# Tuning a minibinder against a PilZ domain-containing protein

The starting design is an 85-residue minibinder that rests its second and third helices against a PilZ domain-containing protein from Nitrospirota. All structures here are computer models, and effects on binding are predicted from them rather than measured.

Target sequence: MMRPRQSRRFAVQLPAVYAVGNDRHGATILNLSAQGCAVTAERLPAAAAYVSLEVVLLNDMPPVAVELAAVRWVADHRCGLEFIRMAPAMSSRLKAFVDLLESTP

Starting binder: SKEEIKEEVKRLVREAVRILREKGVDRYMAQFLKGYGAEVAKGNLKNKPEFEFAEEAMKYVAKRLGSEELKRIFDRIIELVKELQ

The two are predicted to dock like this:
């Protein structure tokens, strides 16, 4: 029996900011799931580092905050982030966004 | 009937998407709203956090744009979806 897959990653272009301590950096989300994302940025965090992340899902609304994300890989101008800690309300908003995009005809 | 309500929600979503595009609003809001309409049509409505977020987004966008037309459409969508519960 195949294991259920984690949430699909969707190709997107969403504004984001990640931070290491007080150092904030602009980024663009290139794909997104409820559990993680890939980002591009002029300045990337170190591999195996931990960051916070704010993602603008809808430009008309406040960003979704990921309190802790792990940098799982870094290549070229991209890195992969795994979401480790999110407030339940933020996780629900992220899941809502991803699920409703998946439902788009 | 429930099917009539679902069809009316679908019509209202299309109209809202038209207005959003006319006003140059971010494409993800229109796409998100279409997904919402599809979930309503399937009957996947009860106790989903997605619908609370979608309703919040609709109210926020109408207010930010200052559009009474969008507000009326979104309020009607929200009302009709409650009737499906």
């Amino acid at each position: 029996m195949m294991r259920p897959r984690q949430s699909r990653r969707f190709a997107v272009q969403l504004p984001a900011v990640y931070a290491v301590g007080n150092d904030r950096h602009g980024a663009t989300i290139l794909n997104l799931s409820a559990q993680g994302c890939a980002v591009t940025a002029e300045r990337l965090p170190a591999a195996a580092a931990y960051v916070s992340l704010e993602v603008v899902l809808l430009n008309d609304m406040p960003p979704v905050a990921v309190e802790l994300a792990a940098v799982r890989w870094v290549a070229d101008h991209r890195c992969g982030l795994e979401f480790i800690r999110m407030a339940p309300a933020m996780s629900s908003r992220l899941k809502a966004f991803v699920d409703l995009l998946e439902s788009t005809p | 009937s429930k099917e009539e309500i679902k069809e009316e929600v679908k019509r209202l979503v299309r109209e809202a998407v038209r207005i959003l595009r006319e006003k140059g609003v971010d494409r993800y809001m229109a796409q998100f709203l279409k997904g919402y309409g599809a979930e309503v049509a399937k009957g996947n409505l009860k106790n989903k956090p997605e619908f609370e977020f979608a309703e919040e987004a609709m109210k926020y966008v109408a207010k930010r744009l200052g559009s009474e037309e969008l507000k009326r459409i979104f309020d009607r969508i929200i009302e009709l979806v409650k009737e499906l519960q």

The binder's F32 and F53 cover a largely hydrophobic surface between a target loop bearing L58 and M61 and a target helix bearing A96, F97 and L100. Polar contacts border this patch, including salt bridges from binder E56 to target R93 and from binder R64 to target D60. Each step mutates the reference, the best design so far.

## Step 1: F53E

F53E sharply decreases predicted affinity. The phenylalanine, on binder helix 3, lies against target L58, M61, R93 and A96, and the mutant cannot be placed reliably. Burying a carboxylate in this mostly nonpolar site is probably costly.

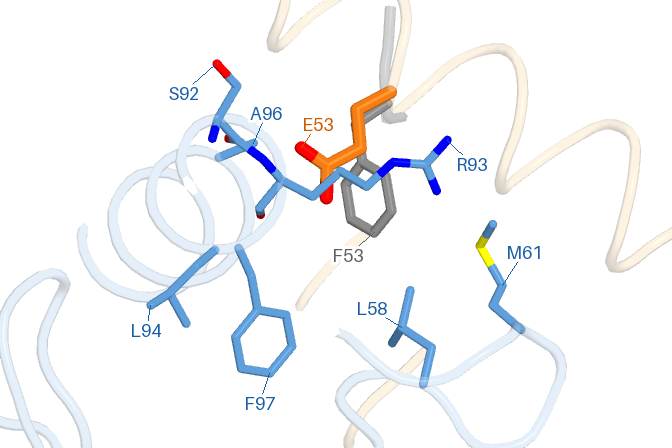
F53E overlaid on the reference pose near target L58, M61, R93 and A96, with the old side chain gray, the new one orange and target residues blue. Here and below, any dashes link polar atoms that lie close in one sampled model; a bond that most other predictions lack is treated as absent in the text.

## Step 2: A57R

A57R is computed to be strongly unfavorable. The small helix 3 alanine touches target M61, whereas arginine yields no dependable binding mode, perhaps for lack of room.

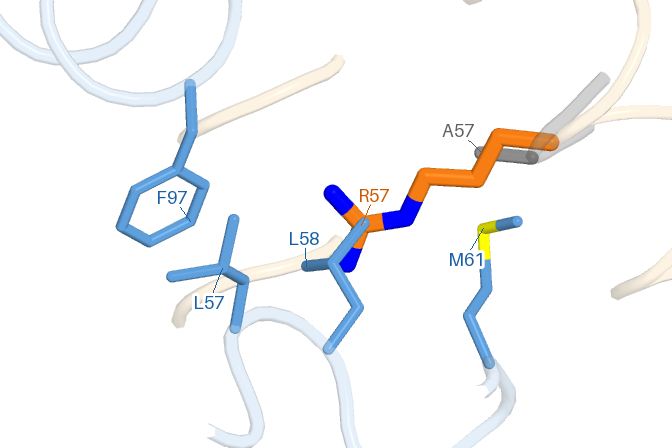
A57R overlaid on the reference pose, with target L57, L58, M61 and F97.

## Step 3: M29Y

M29Y leaves predicted affinity essentially unchanged and is not kept. This helix 2 position retains contact with target L58 and gains a hydrogen bond to the target's N59 backbone. Losses elsewhere, including binder Y60's hydrogen bond to target D60, may offset that gain.

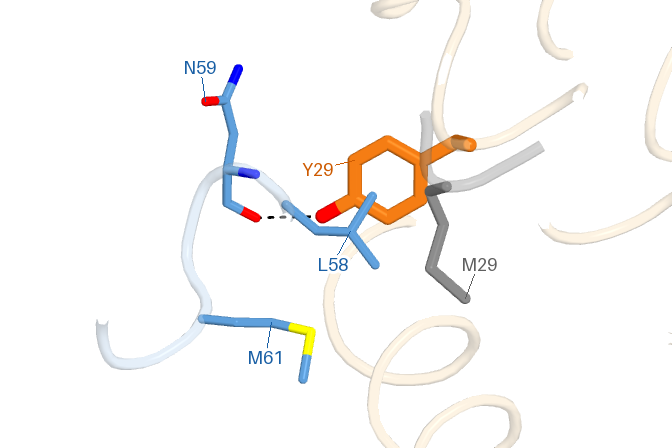
M29Y beside target L58, N59 and M61.

## Step 4: G35A/E50F

G35A/E50F is expected to be a weaker binder. In the reference, G35 on helix 2 grazes target L100, S103 and T104, while E50 on helix 3 meets target A96 and L100 near the like-charged D99. The mutant's placement is uncertain, and either added bulk could be responsible.

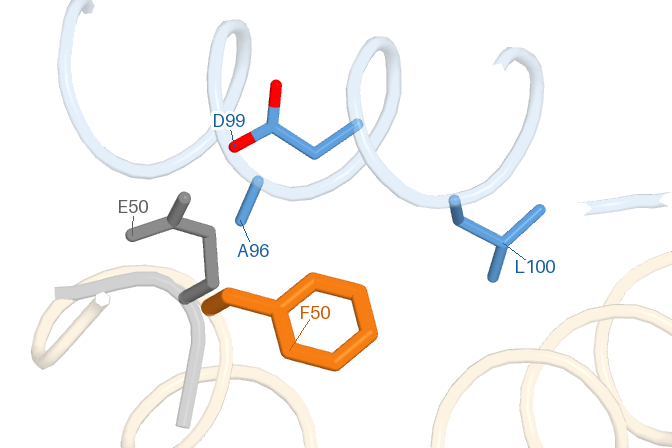
E50F beside target A96, D99 and L100.

## Step 5: M29Y/F51D

M29Y/F51D increases predicted affinity and becomes the reference. Binder Y29 again adds a hydrogen bond to the target's N59 backbone, while position 51 on helix 3 has no stable target contact before or after. Since M29Y alone is neutral, F51D appears to make the difference, though direct contacts do not explain how.

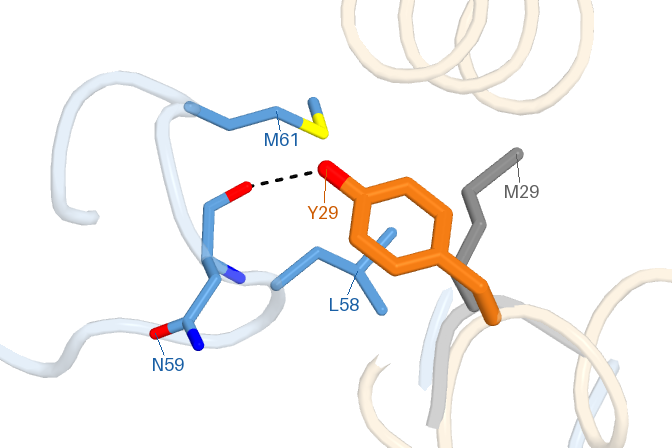
M29Y in the double mutant, with target L58, N59 and M61.

## Step 6: Y60H

Y60H is computed to be favorable and is carried forward. In the current reference, this helix 3 tyrosine leans on target M61 and P62. The smaller histidine sits against target D60 and M61 and restores a hydrogen bond to the D60 backbone, plausibly fitting the loop better.

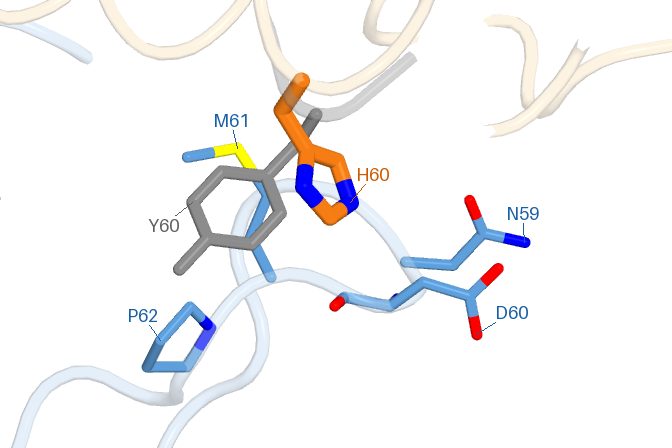
Y60H with target N59, D60, M61 and P62.

## Step 7: Y36V/F53L

With Y36V/F53L, predicted affinity decreases greatly. Binder Y36 on helix 2 touches target L100, and binder F53 spans target L58, A96, F97 and L100. Replacing both rings gives no convincing complex, possibly because too little hydrophobic surface stays covered.

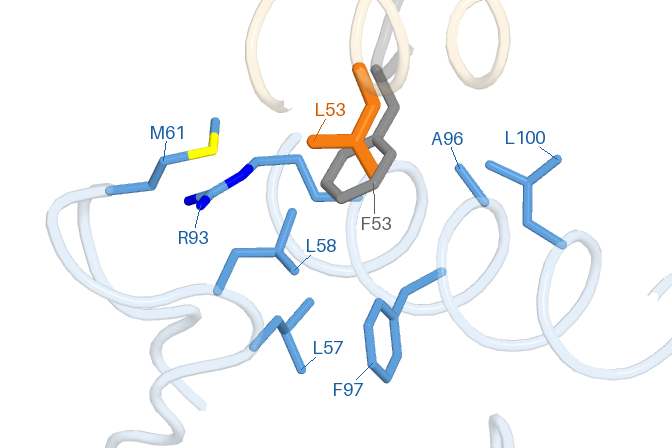
F53L among target L58, M61, A96, F97 and L100.

## Step 8: Y29Q/G35M

Y29Q/G35M is expected to be a much weaker binder. It removes the ring beside target L58 and puts a long side chain where glycine skims target L100 and S103 through P105. No reliable arrangement emerges, and lost packing cannot be separated from possible crowding.

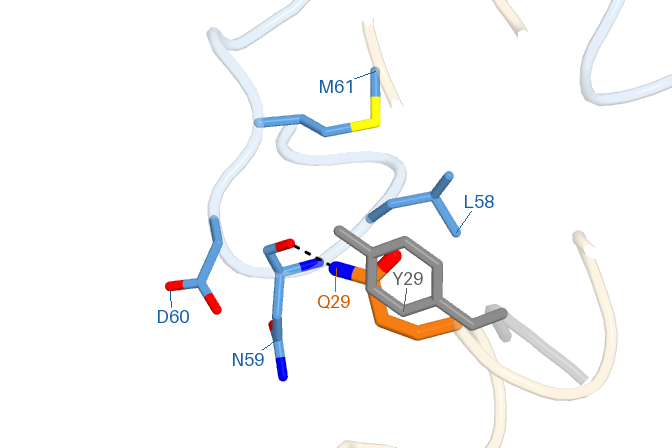
Y29Q with target L58, N59, D60 and M61.

## Step 9: D26E/R64N

D26E/R64N is computed to be highly unfavorable. Binder loop residue D26 touches target N59, and R64 on helix 3 pairs with target D60. Neutral asparagine cannot replace that salt bridge, but with the mutant's position unresolved, either mutation may contribute.

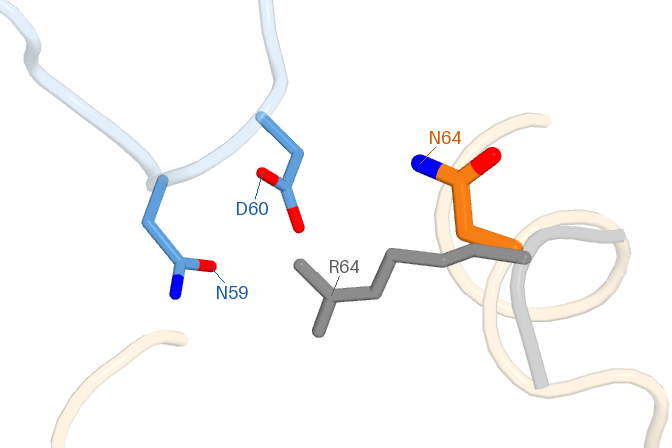
R64N overlaid on the reference pose, beside target N59 and D60.

## Step 10: D51L

D51L decreases predicted affinity. Neither side chain steadily touches the target, although binder D26 and Y36 lose contacts and binder F32 gains one. Aspartate outperforms both leucine and phenylalanine here, suggesting an indirect benefit from polarity or charge.

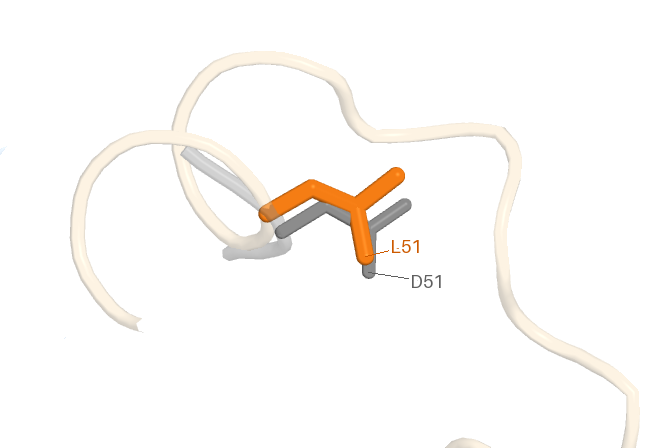
D51L, with no target residue near enough to draw.

## Step 11: G35T/R64Y

For G35T/R64Y, the decrease in predicted affinity is large. Threonine adds a branched side chain close to target L100, while tyrosine removes the charge that pairs with target D60. Either could explain why the binder finds no well-defined placement.

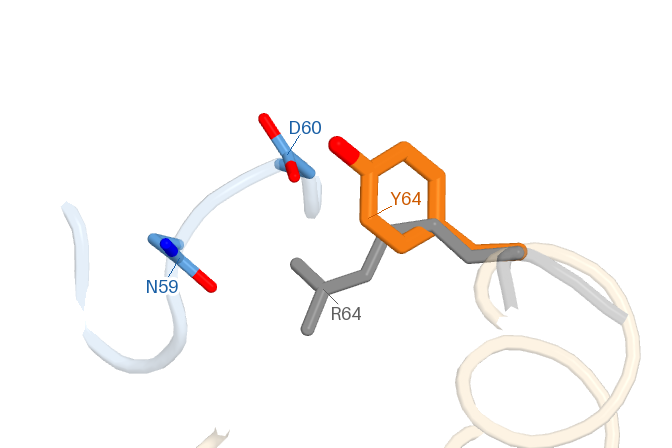
R64Y overlaid on the reference pose, beside target N59 and D60.

## Step 12: F32G

F32G is expected to be a far weaker binder. The ring that touches target L58 is gone, and the modelled complex becomes unreliable. Glycine probably leaves a gap and may also destabilize binder helix 2.

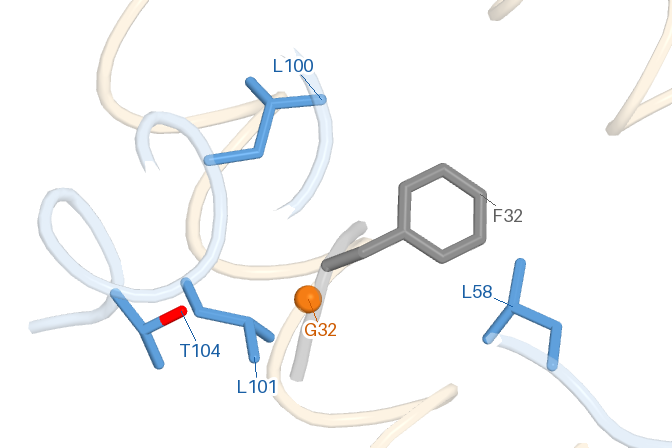
F32G with target L58, L100, L101 and T104.

## Step 13: F32V/E50A

F32V/E50A greatly increases predicted affinity and becomes the reference. Valine contacts target F97 where phenylalanine contacted target L58. Alanine keeps the contacts with target A96 and L100 while removing a negative charge near target D99. Better fit and relieved repulsion are both plausible, but neither mutation is tested alone.

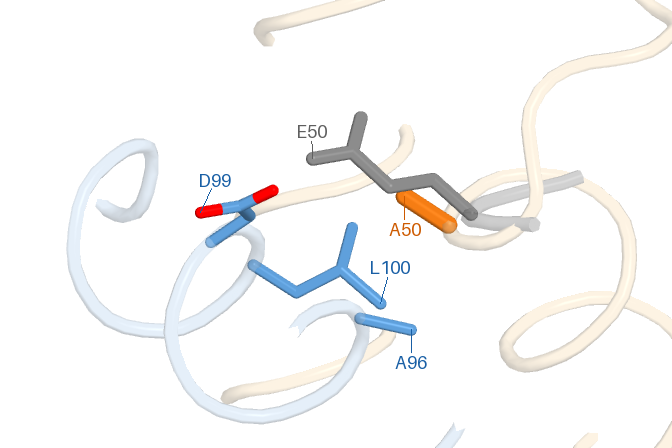
E50A beside target A96, D99 and L100.

## Step 14: E39M

E39M is computed to be about neutral, so the reference stands. On binder helix 2, methionine still touches target S103 but lacks glutamate's hydrogen bond. That bond may contribute little, or a new contact between binder F53 and target L100 may compensate.

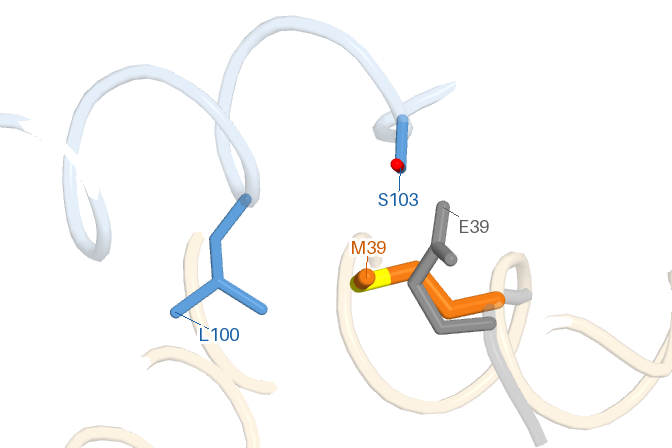
E39M beside target L100 and S103.

## Step 15: D26E/F53I

D26E/F53I is computed to be very unfavorable. Glutamate loses aspartate's hydrogen bond and packing with target N59. Isoleucine trades target L57, L58 and R93 for M61 and L100, and binder Y28 and Y29 lose their hydrogen bonds to the target backbone. The interface seems to shift, with neither mutation isolated as the cause.

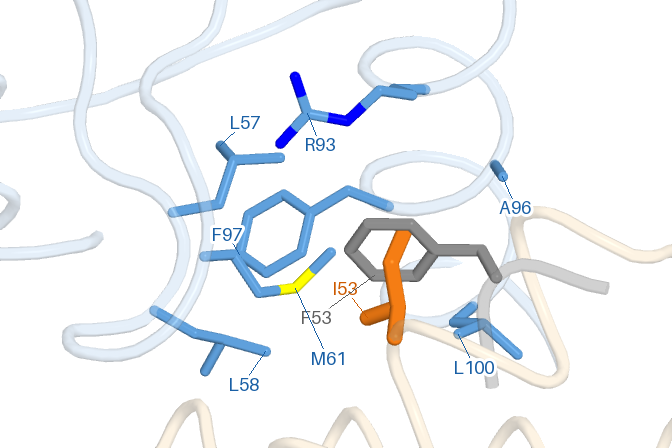
F53I among target L57, L58, M61, R93, A96, F97 and L100.

## Step 16: A57F

A57F is expected to be a much weaker binder. Phenylalanine presses against target L58 and M61, which alanine only brushes, but binder D26 loses target N59 and binder Y28 loses target V12. Together with A57R, this suggests that bulk here disturbs how the binder sits, even when it adds local contacts.

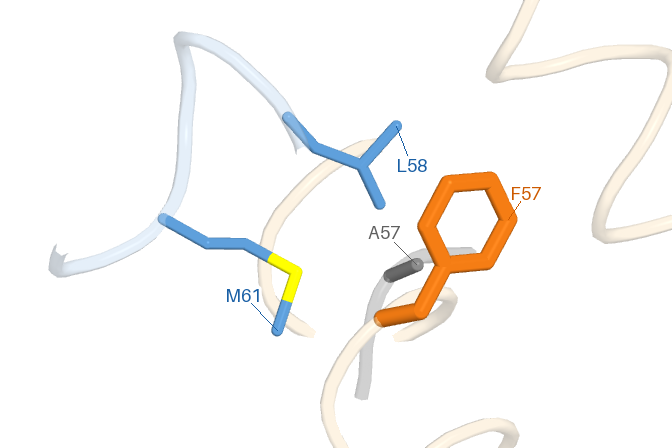
A57F beside target L58 and M61.

## The final design and what the target wants

The best design comes from step 13 and carries M29Y/F32V/E50A/F51D/Y60H. It is expected to be a much stronger binder than the start, and its interface is modelled with confidence.

Final binder: SKEEIKEEVKRLVREAVRILREKGVDRYYAQVLKGYGAEVAKGNLKNKPADEFAEEAMKHVAKRLGSEELKRIFDRIIELVKELQ

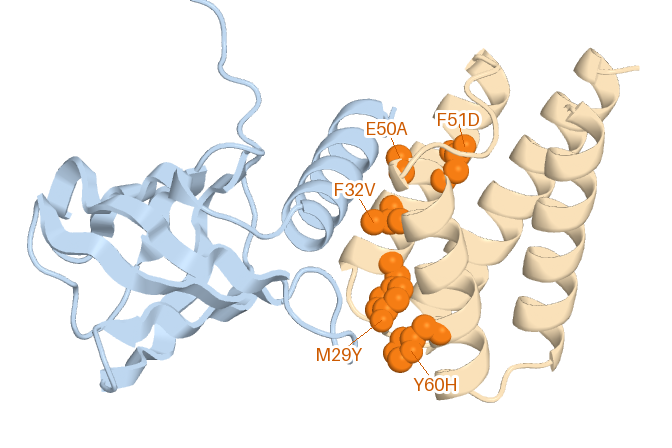
The final complex, with the target pale blue, the binder pale orange and side chains that differ from the start as orange spheres.

The predictions favor a hydrophobic center built on the binder's aromatic F53, which reaches target L57, L58, R93, A96 and F97. Beside it, they favor the compact nonpolar pair of binder V32 and A50, against target F97 and target A96 and L100, respectively.

Around this center, the favored design hydrogen-bonds to the target backbone: binder D26 and Y29 to target N59, binder H60 to target D60, and binder Y28 to target Q13. It also keeps the salt bridges of binder E56 and R64. Aspartate is preferred at binder position 51, while position 39 tolerates methionine.

The predictions argue against glutamate at binder position 53, glycine at 32 and bulky residues at 57. More tentatively, because the evidence comes from paired mutations, they discourage enlarging binder G35, replacing binder D26 or R64, or exchanging the F53 ring for an aliphatic side chain.